Side-chain recognition between a minibinder and an enoyl-CoA hydratase-related protein

The target is an enoyl-CoA hydratase-related protein from Pseudonocardiaceae, possibly a single domain of it. The binder is a 70-residue minibinder.

Target sequence: LGGGLQIALGADIRIVSPDAVLSVFEIRWGLIPDMTGTQVLPELVGRERAKELTFTGRKVGGEEAVAIGLASRLDPEPRKVALELAREIAGFNPHAVRAAKRLLDSSGRVPVAEQLAAEQTEIGALIGSDNQREAVSASFANRAPRFQD

Starting binder sequence: ESAEETVRRFFEENRRLAPPTRLDVELEEGRIARVRPTYTDPDGDIYDVDFVVVALGSSVIVIATITARR

Backbone model:
């Protein structure tokens, strides 16, 4: 099950069960992301821990995964929690969610001035848009918004 | 165009991962899919990671769910 960590590092969010087992062991197969493991892992757990996990290939359980930042939540039923979270995300303005993902994916990986300019471009495209107006209107009417994608 | 097509394309064209040997995609509701890729290395080991994916046009939000599996 060691290869699961590298595959899971490609996800935006990770939810683990208490009996989960994660490991970097499969790096030798070429099935792991070429940059994701060496860039994302230190961003999540810090460089020292990332080296320790990578050099040793040791197994990380569910409780430890959350404690060190590899996962955001521990739950005996991760798929149920993931579906609930997915429904919440799907209920928001898809243009805003995509913009947020682009900005978060680039943060720390581009010059700060470029990041801040991109942020202003993204929010400028959202303010006053049909979906942004719908979000506000639905909120004041206490109803579910209807977005266009 | 469809949520299923967007999800399949993400997993099949993601240059950071090898293509999966098998990709099971099941639409749950609207733009939410349950995804189970299967990966096999040359030694025959299999990796199963379950995902819940929100399709947002040509992009996705990917939630990995990790349990004890072989």
């Amino acid at each position: 099950l060691g290869g699961g960590l590298q595959i899971a590092l490609g996800a935006d969010i990770r939810i683990v069960s208490p009996d989960a087992v994660l490991s970097v062991f499969e790096i030798r197969w070429g099935l792991i992301p070429d940059m994701t493991g060496t860039q994302v892992l230190p961003e999540l757990v810090g460089r020292e821990r990332a080296k320790e996990l990578t050099f040793t290939g040791r197994k990380v359980g569910g409780e430890e995964a959350v404690a060190i930042g590899l996962a955001s939540r521990l739950d005996p039923e991760p798929r149920k929690v993931a579906l609930e979270l997915a429904r919440e995300i799907a209920g928001f303005n898809p243009h805003a969610v995509r913009a947020a993902k682009r900005l978060l994916d680039s943060s720390g990986r581009v010059p700060v001035a470029e990041q801040l300019a991109a942020e202003q471009t993204e929010i400028g495209a959202l303010i006053g848009s049909d979906n942004q107006r719908e979000a506000v209107s639905a909120s004041f009417a206490n109803r579910a918004p209807r977005f266009q994608d | 165009e469809s949520a299923e097509e967007t999800v399949r394309r993400f997993f099949e064209e993601n240059r950071r991962l090898a293509p999966p040997t098998r990709l099971d995609v099941e639409l749950e509701e609207g733009r939410i899919a349950r995804v189970r890729p299967t990966y096999t290395d040359p030694d025959g080991d299999i990796y199963d990671v379950d995902f819940v994916v929100v399709a947002l046009g040509s992009s996705v939000i990917v939630i990995a769910t990790i349990t004890a599996r072989r």

The site centres on a target strand, Ile13 to Val16, which pairs with the binder's fourth strand. On one side lie target Ile7, Ala8 and Ala11. On the other is a helical surface from Pro78 to Lys101, where nonpolar residues are mixed with arginines and a lysine.

All structures and outcomes here are computed predictions, and none comes from an experiment. Each round is made on the running best and compared with it, and only an improvement is carried forward. Substituted residues always belong to the binder, and the partners they touch belong to the target.

1. Arg15 goes to Pro and Arg16 to Asn, both in a loop. Arg15 has no stable partner, and Arg16 only grazes Ile32, Asp34 and Thr36. Predicted binding is improved, and the variant becomes the running best. Pro15 makes no lasting contact and Asn16 merely brushes Asp34 and Thr36, so the contacts do not explain the gain. Proline may stiffen the loop.

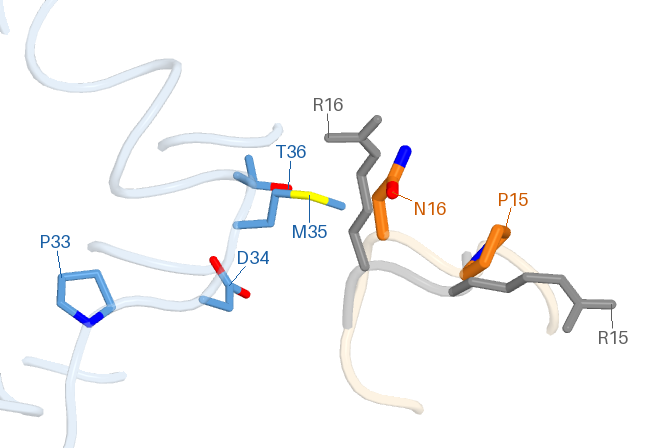
Arg15 to Pro and Arg16 to Asn near target Pro33 to Thr36, with old side chains gray, new ones orange and target residues blue. Here and below, any dashes link polar atoms that lie close in one sampled model; the discussion ignores those that don't recur across predictions.

2. The substitutions are Arg34 to Glu, Ile61 to Leu and Ala64 to Ser. Arg34 lies against the like-charged Arg79, Ile61 sits among Asp12, Ile89, Val97 and Lys101, and Ala64 touches Ala8 and Arg14. The variant is a poorer predicted binder. Glu34 forms a salt bridge with Arg79, but Leu61 loses Val97 and Lys101, and Ser64 keeps only its backbone hydrogen bonds. The lost packing probably outweighs the new charge pair.

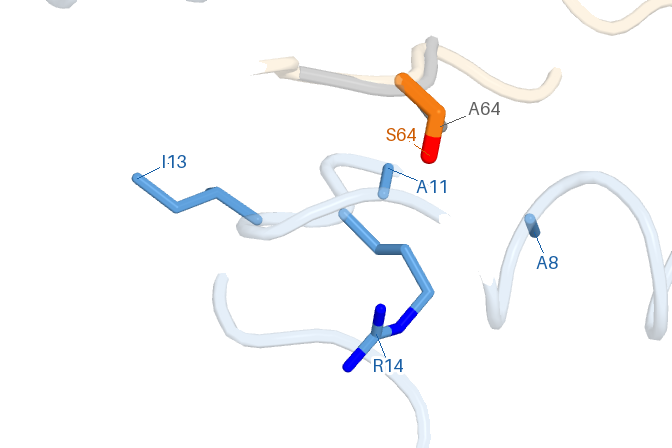
Ala64 to Ser beside target Ala8, Ala11, Ile13 and Arg14.

3. Asn16, at the edge of the interface, goes to Ser, and Ile63 goes to Phe. Ile63 rests on Ile13, Ile15, Ala82, Leu85 and Ala86. Predicted binding is essentially unchanged. Ser16 hydrogen-bonds to Thr36, while Phe63 trades Ile15 for Ile89 and keeps its other partners. This hydrophobic patch seems to have room for an aromatic ring.

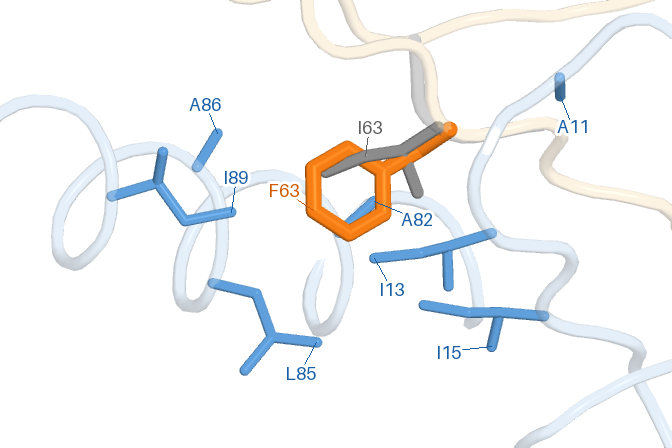
Ile63 to Phe among target Ile13, Ile15, Ala82, Leu85, Ala86 and Ile89.

4. Val52, which touches Ala82 and Leu83, goes to Thr, alongside Ile61 to Leu in the pocket by Val97 and Lys101. The pair is predicted to be harmful. Thr52 loses Leu83 and brings a hydroxyl to a nonpolar surface. Leu61 again misses Val97 and Lys101, which suggests that branching next to the backbone suits this pocket, though the leucine is never tested alone.

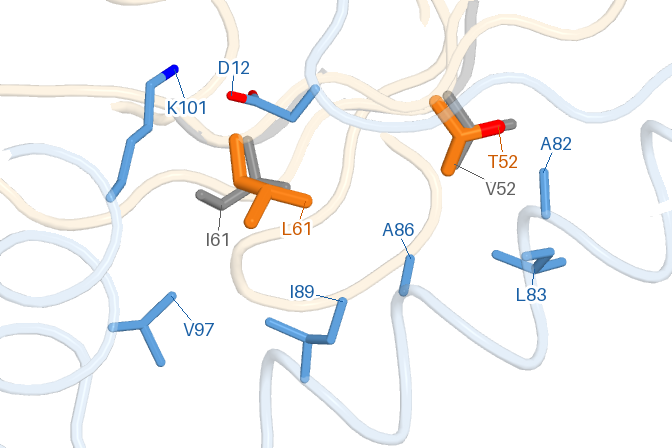
Val52 to Thr and Ile61 to Leu with target Ala82, Leu83, Ile89, Val97 and Lys101.

5. This round changes Val49 to Met, Ser59 to Val and Thr67 to Val. Val49 touches Ile7, Ser59 lies against Arg98, and Thr67 meets Ser17 and Pro78. The variant is superior by the score and becomes the running best. Met49 reaches Gly4 as well as Ile7, Val59 adds Lys101, and Val67 keeps the same partners with a methyl in place of a hydroxyl. Greater nonpolar coverage, including the hydrocarbon stems of the basic residues, is a plausible cause, but no single substitution can take the credit.

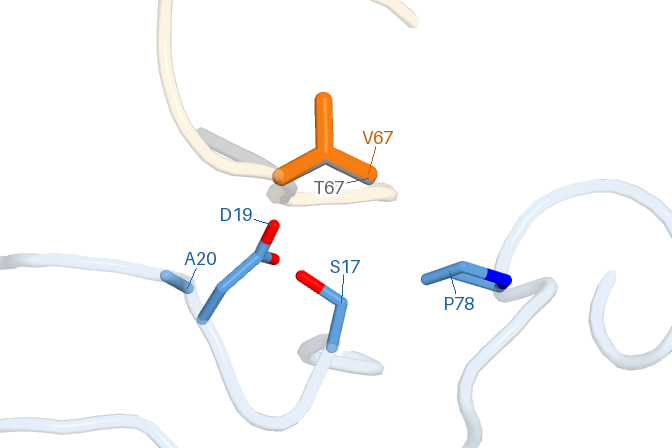
Thr67 to Val near target Ser17, Asp19, Ala20 and Pro78.

6. Val62 goes to Ala, Ile63 to Val and Val67 to Ile. Val62 touches Ala11 and hydrogen-bonds through its backbone to Asp12 and Ile13, Ile63 fills its hydrophobic patch, and Val67 meets Ser17 and Pro78. Predicted binding is reduced. Ala62 and Ile67 keep their partners, whereas the shorter Val63 no longer reaches Leu85 or Ala86. An underfilled patch is the likeliest explanation.

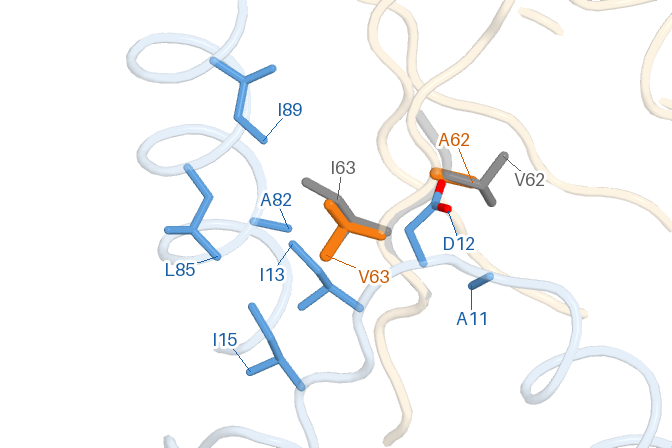
Val62 to Ala and Ile63 to Val with target Ala11 to Ile13, Ile15, Ala82 and Leu85.

7. Tyr39 to Ser is combined with Val62 to Trp and Ile63 to Leu. Tyr39 leans on Ile7, Val62 on Ala11, and Ile63 bridges the target's strand and helix. The result is inferior by the score. Ser39 lets go of Ile7, Trp62 finds no new partner for its bulk, and Leu63 loses Ile15 and Ala86. Either loss could matter, although Val63 and Leu63 both give up Ala86, which the tolerated Phe63 retains.

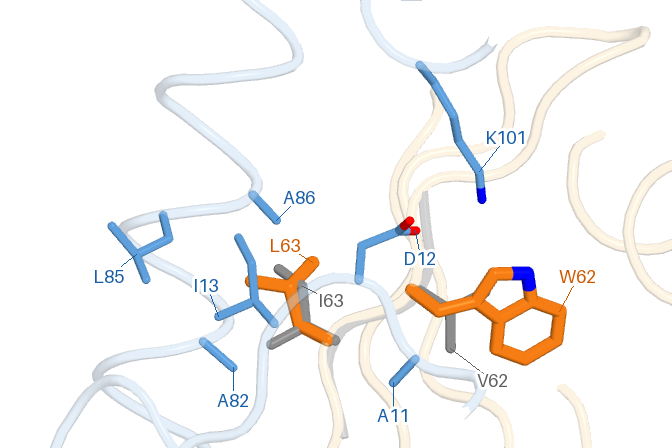
Val62 to Trp and Ile63 to Leu with target Ala11 to Ile13, Ala82, Leu85 and Ala86.

8. Ala18 goes to His, Val54 to Ala and Arg69 to Pro. Ala18 skims Leu31, Val54 covers Ala86, Ile89 and Ala90, and Arg69 has no fixed partner. This design is a poorer predicted binder. His18 hydrogen-bonds to Asp34 and Pro69 meets Leu1 and Val21, but Ala54 only grazes Ala86. New peripheral contacts apparently cannot repay a gap over the helix.

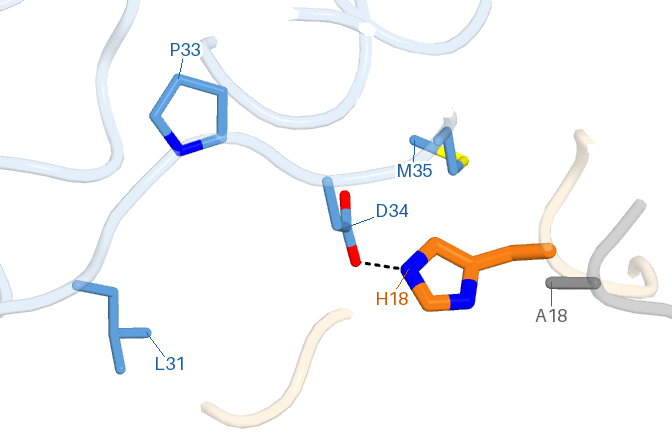
Ala18 to His near target Leu31, Pro33, Asp34 and Met35.

9. The substitutions are Tyr47 to Phe, Thr65 to Ile and Ala68 to Pro. Tyr47 touches Leu1 and Gly3 and hydrogen-bonds to the Leu1 backbone, Thr65 meets Pro78 and Arg79, and Ala68 meets Asp19. Together they are predicted to be harmless. Phe47 gives up the hydrogen bond and lies on Leu1, Gly4 and Ile7, while Ile65 adds Ala82 and Pro68 adds Ala20. The hydrogen bond seems dispensable, or else the added packing offsets it.

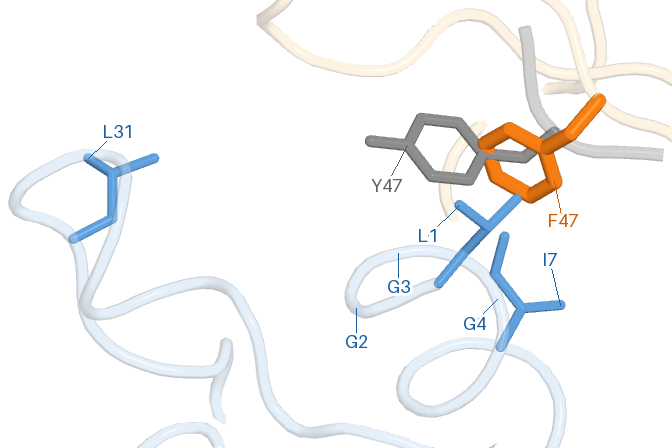
Tyr47 to Phe by target Leu1 to Gly4, Ile7 and Leu31.

10. Asp50, which has no regular partner, goes to Glu, and Ala64 goes to Asn. Ala64 touches Arg14 and pairs through its backbone with Ile13 and Ile15. Predicted binding is about the same. The longer Glu50 reaches Arg79 to form a salt bridge, and Asn64 preserves the alanine's contacts. The bridge may be worth little because water competes for surface charges.

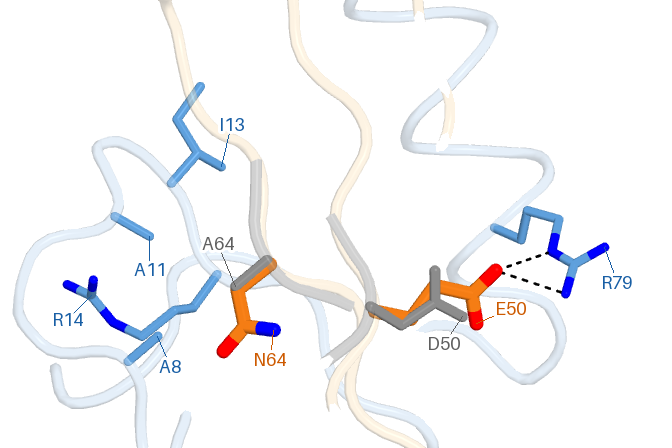
Asp50 to Glu and Ala64 to Asn with target Ala8, Ile13, Arg14 and Arg79.

11. Tyr47 goes to Met, Thr65 to Ile and Ile66 to Val. Tyr47 lies by Leu1 and Gly3, Thr65 by Pro78 and Arg79, and Ile66 by Val16 and Leu22. The variant is level with the running best by the score. Met47 loses the hydrogen bond but adds Gly4 and Ile7, Ile65 adds Ala82, and Val66 adds Ala20 while keeping the strand pairing. These positions appear to accept several nonpolar shapes.

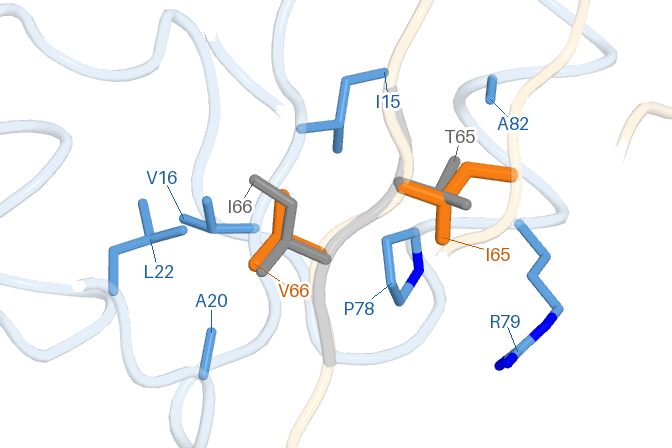
Thr65 to Ile and Ile66 to Val with target Val16, Ala20, Leu22, Pro78, Arg79 and Ala82.

12. Glu28 to Leu is paired with Ala64 to Asn. Glu28 forms a salt bridge with Arg79 and touches Leu83, and Ala64 lies against Arg14. Predicted binding is unchanged. Leu28 loses the bridge and only brushes Leu83, while Asn64 again keeps its contacts. Charge pairing with Arg79 once more seems to count for little.

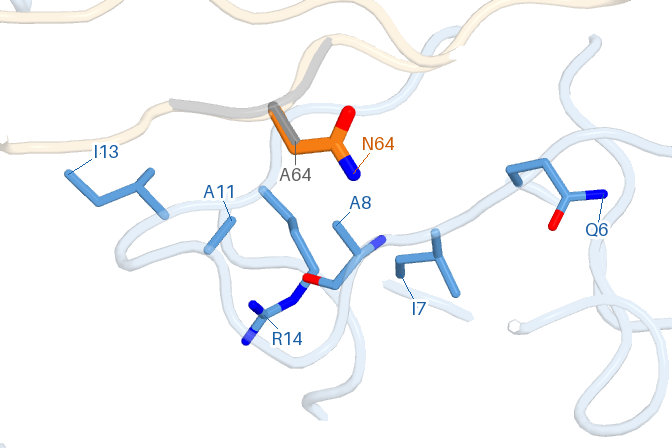
Ala64 to Asn near target Ile7, Ala8, Ala11, Ile13 and Arg14.

13. Glu29 goes to Asp, Ile32 to Pro and Ser58 to Met. Glu29 forms a salt bridge with Arg87, Ile32 covers Ala86, Arg87 and Ala90, and Ser58 grazes Arg98 and Arg102. Predicted binding is sharply reduced, and the binder shifts on the target. Asp29 and Met58 have no lasting partners, Pro32 retains only Ala86, and binder Arg31 loses its salt bridge to Asp149. Proline lacks an amide hydrogen and may distort the binder's second strand, while aspartate may be too short to reach Arg87.

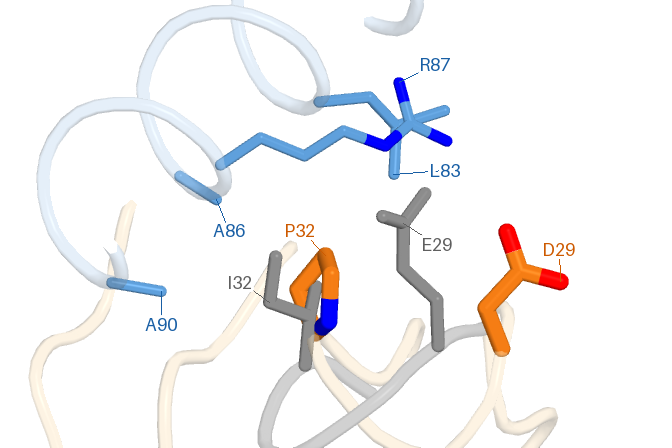
Glu29 to Asp and Ile32 to Pro with target Leu83, Ala86, Arg87 and Ala90.

14. Arg31 to Lys is combined with Ala64 to Asn, again next to Arg14. Arg31 forms a salt bridge with Asp149 but also sits near the like-charged Arg98. The combination is predicted to be harmless. Lys31 leaves both for Ala90, and Asn64 gains a hydrogen bond to the Ala8 backbone. Losing an attraction and a repulsion together may roughly cancel out.

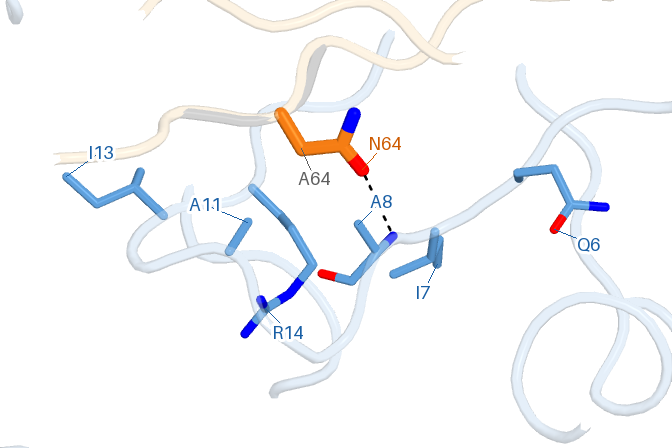
Ala64 to Asn with target Gln6, Ile7, Ala8, Ile13 and Arg14.

15. Ala18 goes to Gly, Ala68 to Pro and Arg69 to Pro. Ala18 skims Leu31, Ala68 touches Asp19, and Arg69 has no settled contact. The variant is neither a better nor a poorer predicted binder. Pro68 keeps Asp19, and Gly18 and Pro69 hold no partner. These loop positions seem permissive, which points to Ala54 as the likelier liability in round 8.

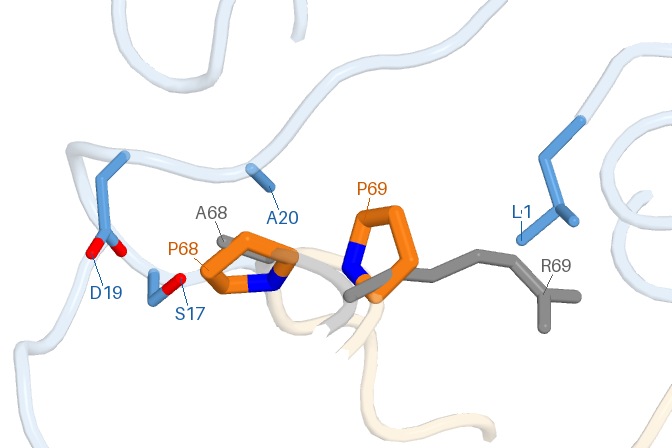
Ala68 to Pro and Arg69 to Pro near target Leu1, Ser17, Asp19 and Ala20.

16. The substitutions are Ala18 to Leu, Val52 to Leu and Ile61 to Asp. Ala18 lies near Leu31, Val52 on Ala82 and Leu83, and Ile61 among Asp12, Ile89, Val97 and Lys101. The variant is far inferior by the score. No reliable binding arrangement is predicted, so its contacts cannot be read. Asp61 would put a negative charge in a largely nonpolar pocket beside Asp12, a likely cause, though either leucine could contribute.

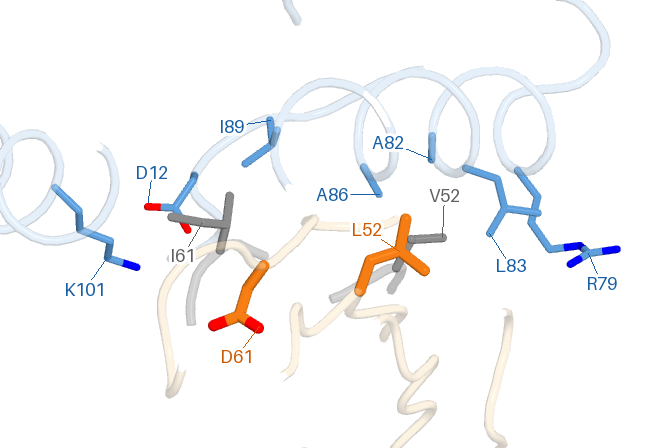
Val52 to Leu and Ile61 to Asp, laid onto the earlier design's pose, with target Asp12, Ala82, Leu83, Ile89 and Lys101.

The best design overall is that of round 5, which carries Arg15 to Pro, Arg16 to Asn, Val49 to Met, Ser59 to Val and Thr67 to Val. It is a better predicted binder than the starting design, and its interface is modelled with confidence.

Final binder sequence: ESAEETVRRFFEENPNLAPPTRLDVELEEGRIARVRPTYTDPDGDIYDMDFVVVALGSVVIVIATIVARR

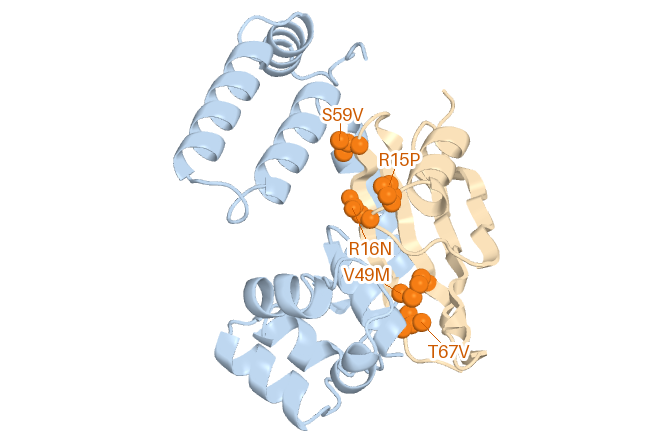
The final complex, with the target pale blue, the binder pale orange and the side chains that differ from the start as orange spheres.

The predictions favor a binder that pairs its backbone with target Asp12 to Ser17, through binder positions 62, 64 and 66, and covers the neighbouring helices with well-fitted nonpolar side chains. Position 61 is best served by Ile reaching Val97 and Lys101, and position 63 by Ile or Phe spanning Ile13 to Ala86. Binder Val52, Val54 and Ile32 cover the helix from Ala82 to Ala90, with Glu29 pairing with Arg87. Met49, Val59 and Val67 are favored as a set, and binder Tyr39 adds cover for Ile7.

Positions 47, 65 and 66 accept other nonpolar residues and position 64 accepts Asn, while salt bridges to Arg79 bring no evident predicted gain. On the evidence of combined substitutions, the things to avoid are Leu or Asp at 61, Val or Leu at 63, smaller side chains at 39 and 54, a polar one at 52, and proline at 32, especially alongside a shortened acid at 29.